# Design review: a nanobody against a DUF1330 protein

The site on this DUF1330 domain-containing protein from Ktedonobacterales posed a problem of mixed chemistry. Nonpolar methionine, valine and leucine side chains lay among charged residues, beside a glycine-rich loop that offered mostly backbone. A binder had to cover the greasy surface without leaving buried polar groups short of partners.

Target sequence: MAAYLVFDVEKITDVEMMMEYRRLAAPTLKEYGVKFLVEGGGPYEVIEGERPTQGLVILQFEDTDHFRRWFNSSEYQEARKLRLRSSTAQVILIEGQ

Starting nanobody: QVQLVESGGGMVQPGGSLRLSCAASGFTSGIYYMSWVRRAPGKGPEWVSTINWNTGSTSYADSVKGRFTISRDNAKNTLYLQMNSLKPEDTALYYCTAFARKGGGSLFGAELYWGQGTQVTVSS

Co-folded model of the target and the binder:
Amino acid sequence: MAAYLVFDVEKITDVEMMMEYRRLAAPTLKEYGVKFLVEGGGPYEVIEGERPTQGLVILQFEDTDHFRRWFNSSEYQEARKLRLRSSTAQVILIEGQ
Amino acid sequence: QVQLVESGGGMVQPGGSLRLSCAASGFTSGIYYMSWVRRAPGKGPEWVSTINWNTGSTSYADSVKGRFTISRDNAKNTLYLQMNSLKPEDTALYYCTAFARKGGGSLFGAELYWGQGTQVTVSS
Repeated sequence: MAAYLVFDVEKITDVEMMMEYRRLAAPTLKEYGVKFLVEGGGPYEVIEGERPTQGLVILQFEDTDHFRRWFNSSEYQEARKLRLRSSTAQVILIEGQ
Repeated sequence: QVQLVESGGGMVQPGGSLRLSCAASGFTSGIYYMSWVRRAPGKGPEWVSTINWNTGSTSYADSVKGRFTISRDNAKNTLYLQMNSLKPEDTALYYCTAFARKGGGSLFGAELYWGQGTQVTVSS
């Protein structure tokens, strides 16, 4: 079953470091065959309820094991350090059908 | 040919107010976020405030919350920073930045663009 990782970006506190995170993270997505479904910051419309503060990012994996292999890779974990220092987000893994 | 041009800086006494502007042009594929970042003498860049260009959602550094207001005018493609209750520690070169989609977009197609900065000096 496909798995989806959702980043609900709350705050971006260091724009240069966030760009460095993106530079380091992008090749890990390609290397592990991760689909980048929704790029954060793009336009969105709130139909009902409260809106995300800064935007959403959605990644698609073949399954939860595929997510674990990418997430736990040393390359992504190194990039992740920059993300954690430059922004805050709620990060949720969702198993699909 | 993307361009960000700041204006509105100047000298002001403590407690005073200034309004910074940043005119954006050439962003044909869309802007995601715009931010104000400042650099005080002898210090590295410090994030001040961000606005989501599409939704208007805002965030602020703790040091300016309640005193500064970020806003935008989509018709004029212009970012603003209203700065009230200015303090000597607000003295800095203030940069406008844009996180914007580069044309032909694919994975991680957005880039960060910087203006040249406008000086704000708060002193007695």

All structures and outcomes here were computed, and none was tested by experiment. Numbering is sequential along each chain, without an antibody scheme. Each mutant was made from, and compared with, the best design so far, called the baseline.

## CDR2 and CDR3

Asn52Asp + Phe108Arg changed both loops. In CDR2, Asn52 had only grazed target Tyr44, Thr53 and Gln54, while in CDR3, Phe108 had rested against target Arg22, Ala26, Leu29 and Phe36. The predicted interaction lost strength against the baseline, and no reliable pose emerged. Arginine may have suited a largely nonpolar patch beside another arginine poorly, but the two mutations were not separated.

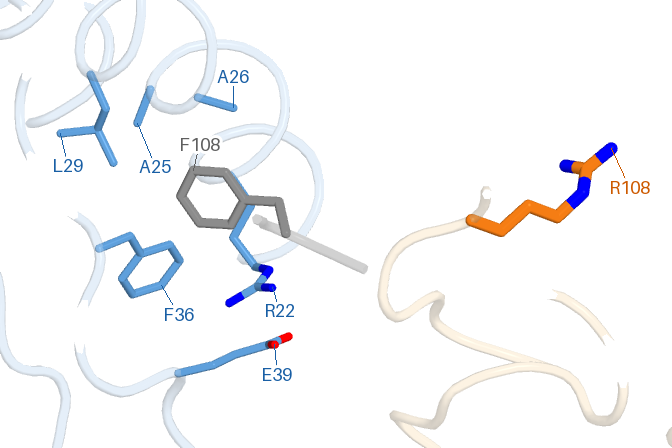
Phe108Arg is overlaid on the baseline pose near target Arg22, Ala26, Leu29 and Phe36, with the old side chain gray, the new one orange and target residues blue. Here and below, any dashes link polar atoms that lie close in one sampled model; the description keeps to bonds found in a majority of the models.

Thr97Tyr altered the base of CDR3, where threonine had made no consistent target contact. The modelled grip loosened, and the binder could not be placed with confidence. Lost contacts could not explain this, though the larger ring may have crowded its neighbours.

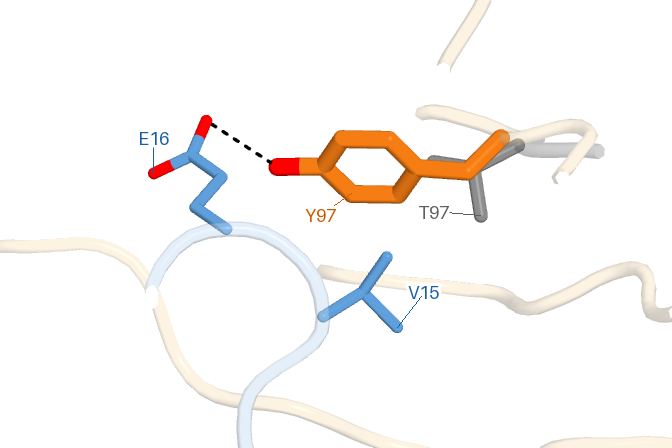
Thr97Tyr is shown with target Val15 and Glu16.

Asn52Leu replaced the CDR2 amide that brushed target Tyr44, Thr53 and Gln54. It yielded a looser predicted binder with no dependable pose. The position may have needed a small, neutral polar group.

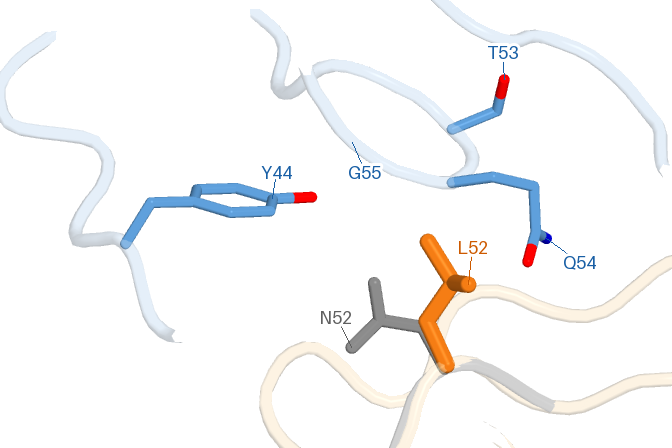
Asn52Leu is overlaid on the baseline pose near target Tyr44, Thr53 and Gln54.

## CDR1 and CDR2 around the target's glycine loop and Gln54

Gly30Arg added a side chain at a CDR1 position that had no steady hold on the target. In short, binding was predicted to improve. Arg30 lay against target Pro43, probably using its long hydrocarbon stem to cover the ring. The backbone of binder Ser57 gained a hydrogen bond to target Gln54, while that of binder Ala110 lost one to target Glu39. This mutant became the baseline.

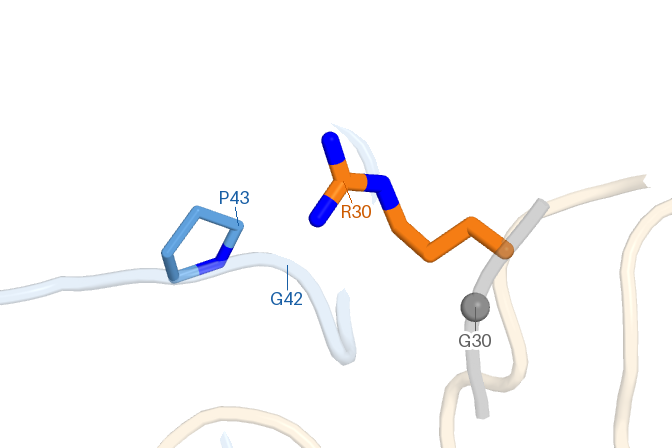
Gly30Arg is shown with target Gly42 and Pro43.

Asn52Gln lengthened a CDR2 residue that now touched target Gly41 and hydrogen-bonded to the backbone of target Gln54. The computed interaction weakened. Gln52 met target Tyr44 instead, and binder Tyr33 lost contacts with target Gly40 and Gln54 and its hydrogen bond to Gly41. Binder Tyr32 and Val37 gained contacts with target Gly42 and Val15, respectively. The extra methylene apparently disturbed a closely fitted polar network.

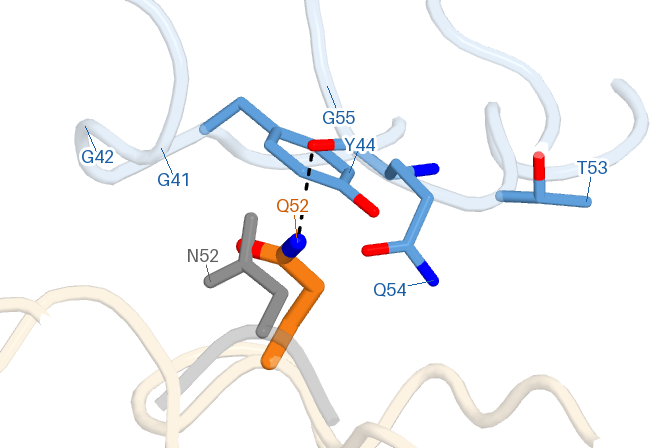
Asn52Gln is shown with target Gly41, Tyr44 and Gln54.

Ser59Gln altered a CDR2 serine that sat against target Gln54 and hydrogen-bonded to it. The predicted grip loosened greatly, leaving no trustworthy pose. Glutamine was probably too long to bond where the short hydroxyl had fitted.

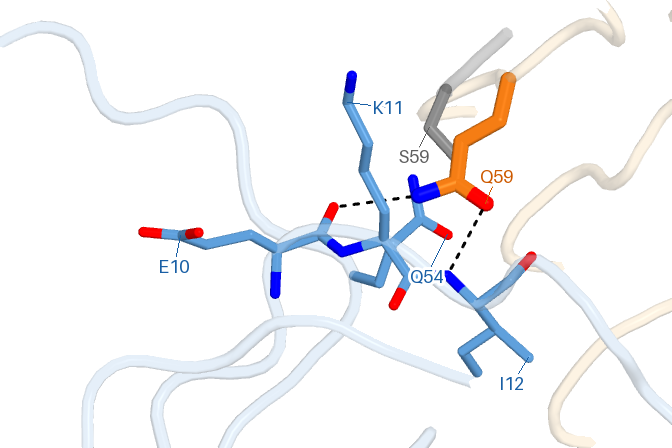
Ser59Gln is shown with target Lys11, Ile12 and Gln54.

Ile31Leu, at a CDR1 position without lasting target contact, yielded a binder predicted to be about equivalent to the baseline. Leucine did not engage the target either, consistent with a mild swap away from the contact surface. Ile31 was retained.

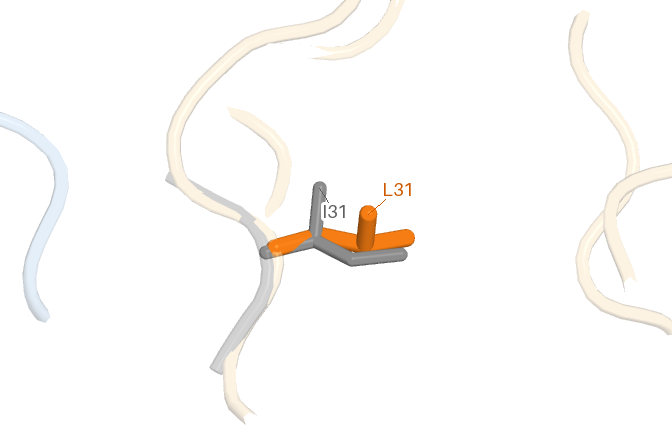
Ile31Leu is shown with no target residue close enough to draw.

Tyr33Val removed a CDR1 ring that touched target Ile12, Gly40, Gly41 and Gln54 and hydrogen-bonded to the Gly41 backbone. The prediction was much worse binding, with no settled placement. Valine presumably lacked both the reach to span these residues and a hydroxyl for the exposed backbone.

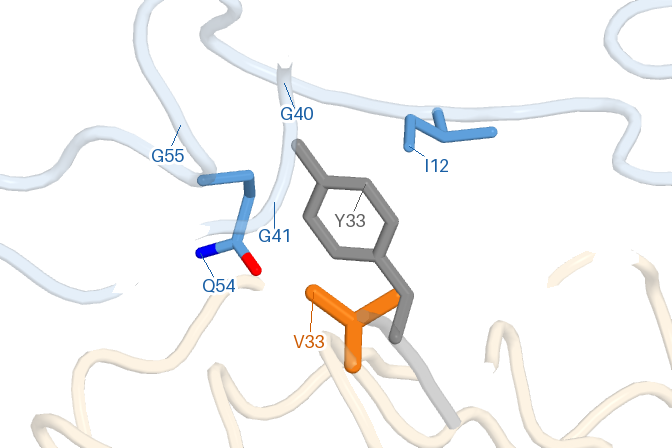
Tyr33Val is shown with target Ile12, Gly40, Gly41 and Gln54.

Ile31Glu put a charge in place of the CDR1 isoleucine that stood clear of the target. The modelled interaction lost strength, and the pose became uncertain. Direct contacts offered no explanation. Since leucine had been tolerated, a nonpolar residue may have helped to shape the loop.

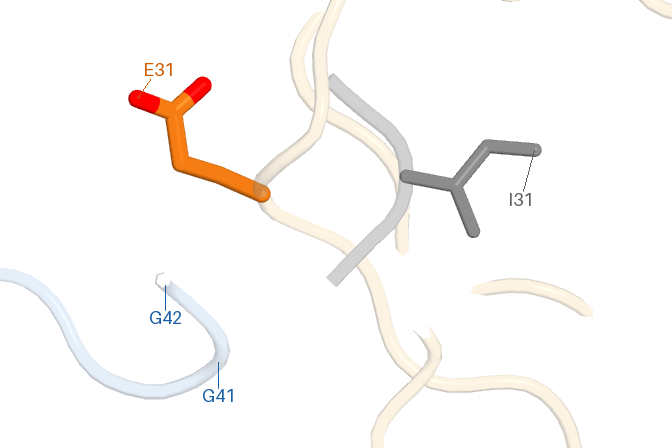
Ile31Glu is overlaid on the baseline pose near target Gly41 and Gly42.

Ile51Leu altered a CDR2 residue in glancing contact with target Gln54. The computed grip loosened. Leucine made the same faint contact, but a salt bridge between binder Asp62 and target Lys11 disappeared. The different branching may have acted indirectly, through the binder's own packing.

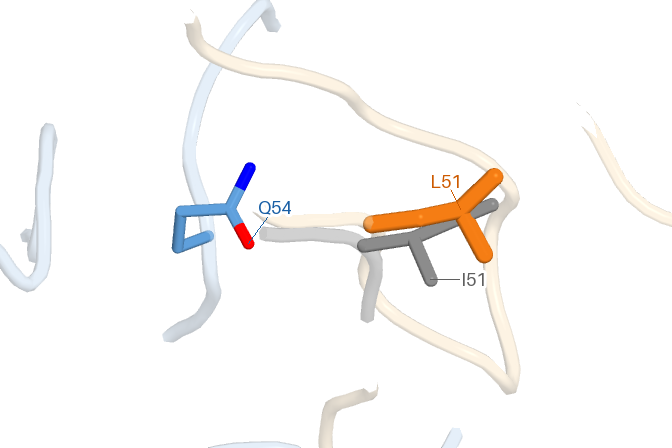
Ile51Leu is shown with target Gln54.

Tyr32Ile replaced a CDR1 tyrosine that hydrogen-bonded to target Glu39 and leaned on target Gly41. It yielded a far looser predicted binder that could not be reliably positioned. A flat ring with a polar tip probably matched the glycine loop better than a branched hydrocarbon.

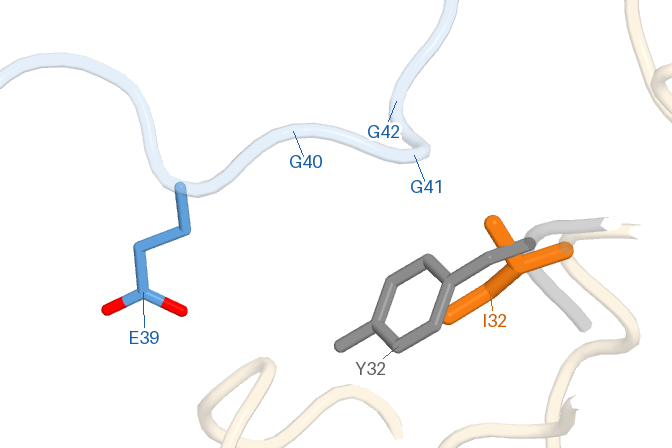
Tyr32Ile is shown with target Glu39, Gly40, Gly41 and Gly42.

## Around target Pro43 and Pro52

Arg30Ile + Glu111Ala changed the CDR1 residue on target Pro43 and a CDR3 residue that skimmed target Met19. In brief, predicted binding was far worse, and no convincing pose remained. Isoleucine may have fitted CDR1 badly, or the glutamate may have supported CDR3, but neither mutation was tried alone.

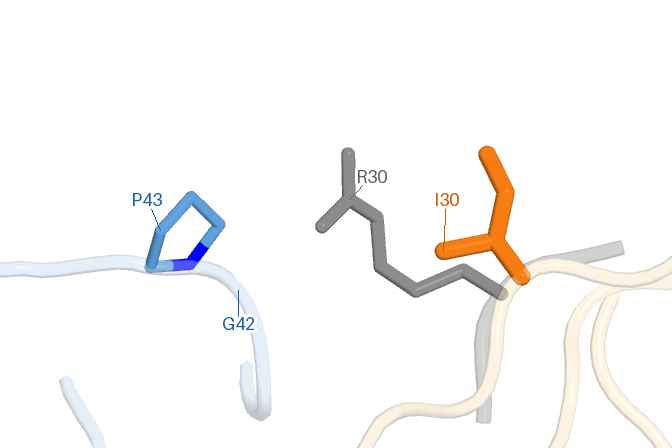
Arg30Ile is shown with target Gly42 and Pro43.

Arg30Met put a long, neutral side chain where arginine had covered target Pro43. The predicted interaction roughly kept the baseline's strength. Methionine covered the same proline, suggesting that reach mattered more than charge. Arg30 stayed.

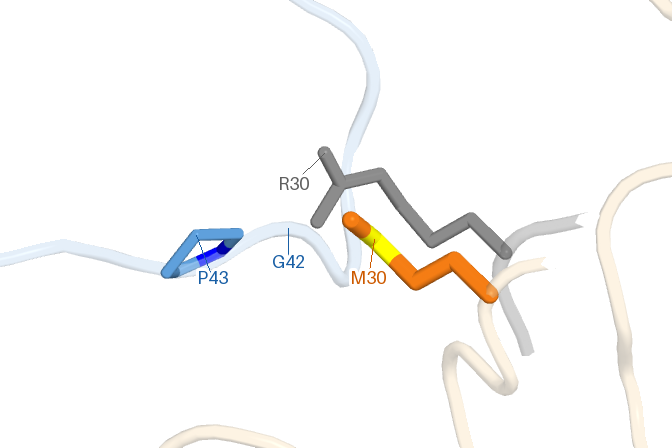
Arg30Met is shown with target Gly42 and Pro43.

Asn54Ala trimmed a CDR2 residue that touched target Pro43 and hydrogen-bonded to the backbone of target Gly41. The modelled grip stayed about as it was. Alanine kept the proline contact without the hydrogen bond, which therefore seemed to contribute little. The mutation was not carried forward.

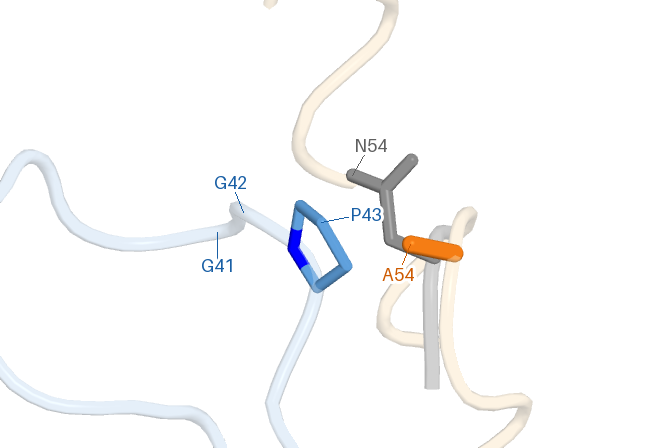
Asn54Ala is shown with target Gly41, Gly42 and Pro43.

Ser57Tyr replaced a CDR2 serine that hydrogen-bonded to target Gln54 and to the backbone of target Thr53. It yielded a tighter predicted binder and became the baseline. The ring spread across target Pro52, Thr53 and Gln54. Binder Tyr32 also reached target Gly42, while binder Asn54 lost its bond to target Gly41. Broader packing probably outweighed the serine's polar contacts.

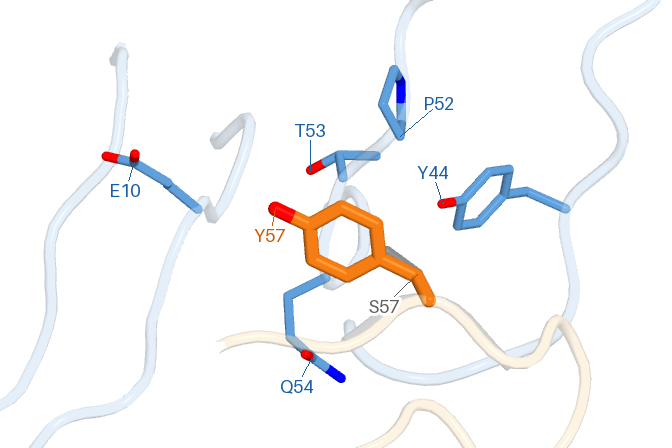
Ser57Tyr is shown with target Pro52, Thr53 and Gln54.

## CDR3 against the target's helical face and Glu39

Leu112Met changed a CDR3 leucine seated against target Val15, Glu16 and Met19. The computed verdict was much worse binding. Methionine still touched Val15 and Met19 but no longer Glu16. That modest difference did not explain so large a drop, though leucine's compact branched shape may have fitted better than a flexible chain.

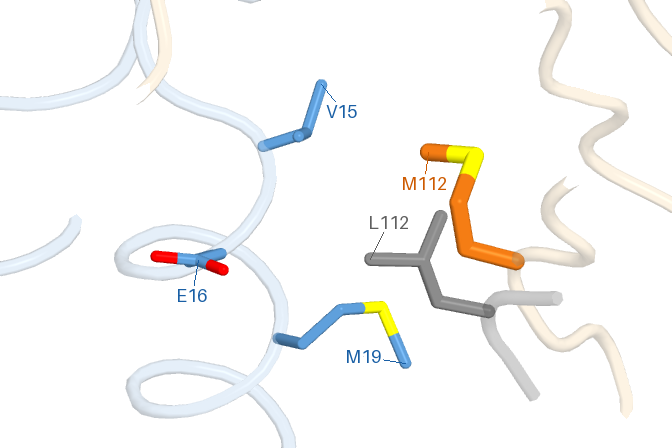
Leu112Met is shown with target Val15, Glu16 and Met19.

Arg101Gly + Ala110Asn changed two CDR3 residues. Arg101 had formed a salt bridge with target Glu39, and Ala110 had lightly touched target Met19, Arg22 and Glu39. The predicted interaction gained greatly in strength, and both mutations entered the baseline.

Gly101 made no steady contact, while Asn110 hydrogen-bonded to target Glu39. Binder Tyr32 lost its own bond to that glutamate but gained contact with target Gly40, and binder Thr50 and Asn52 settled against target Gln54 and Gly41, respectively. Glycine may have relaxed the loop while asparagine supplied a new partner for the carboxylate, but neither could be credited alone.

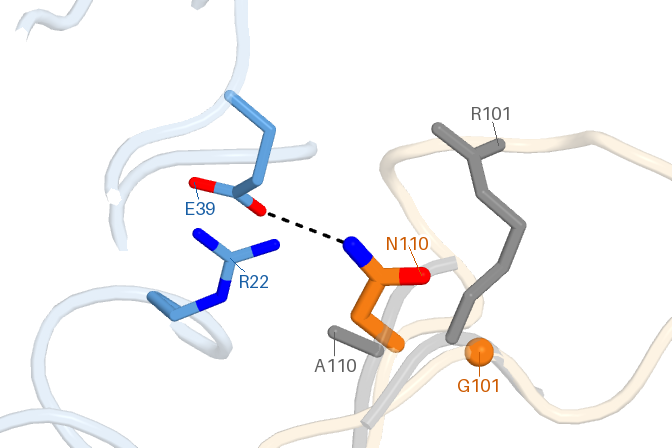
Arg101Gly + Ala110Asn is shown with target Arg22 and Glu39.

Phe99Asn altered a CDR3 ring nestled among target Met18, Met19, Arg22 and Glu39. The predicted grip loosened. Asn99 scarcely reached target Met19, and the pose shifted. The backbones of binder Lys102 and Gly103 gained hydrogen bonds to target Arg22, and binder Tyr32 regained its bond to target Glu39. However, binder Tyr32 and Tyr33 both left target Gly40, and Tyr32 also left target Gly42. The added polar bonds apparently could not replace aromatic packing against the methionines.

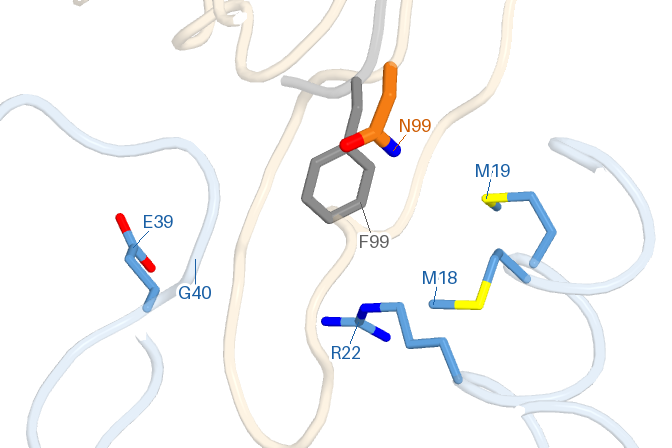
Phe99Asn is shown with target Met18, Met19, Arg22 and Glu39.

## The whole interface

The best design carried Gly30Arg + Ser57Tyr + Arg101Gly + Ala110Asn. It was predicted to bind far better than the starting nanobody, with a confidently modelled interface.

Final sequence: QVQLVESGGGMVQPGGSLRLSCAASGFTSRIYYMSWVRRAPGKGPEWVSTINWNTGYTSYADSVKGRFTISRDNAKNTLYLQMNSLKPEDTALYYCTAFAGKGGGSLFGNELYWGQGTQVTVSS

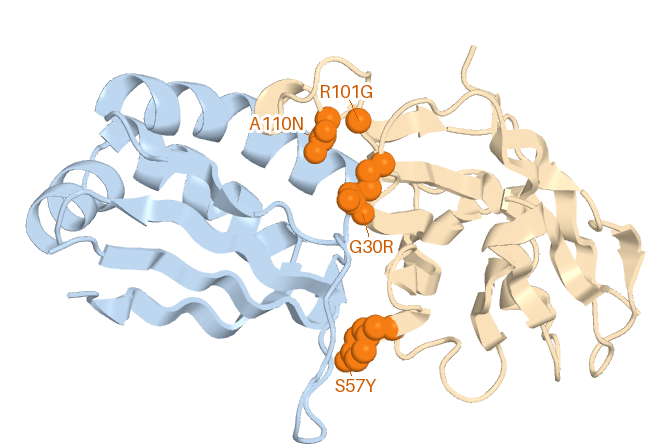
The final complex is shown with the target pale blue, the binder pale orange and the side chains that differ from the start as orange spheres.

Around the target's glycine loop and Gln54, the predictions favored tyrosines at binder positions 32, 33 and 57, interleaved with the short polar Asn52 and Ser59. Target Pro43 was suited by a long side chain at binder position 30, either arginine or methionine. The target's helical face was covered by binder Phe99, Phe108 and Leu112, and its Glu39 was best served by binder Asn110 together with Gly101. Binder Trp47, Leu107 and Trp114 also lined the interface but were never varied.

The predictions argued against lengthening binder residue 52 or 59, making 52 nonpolar, removing the ring at 32, 33 or 99, and placing glutamate at 31 or tyrosine at 97. Leucine at 31 and alanine at 54 were tolerated, but chemical similarity was no guarantee: both Ile51Leu and Leu112Met weakened predicted binding.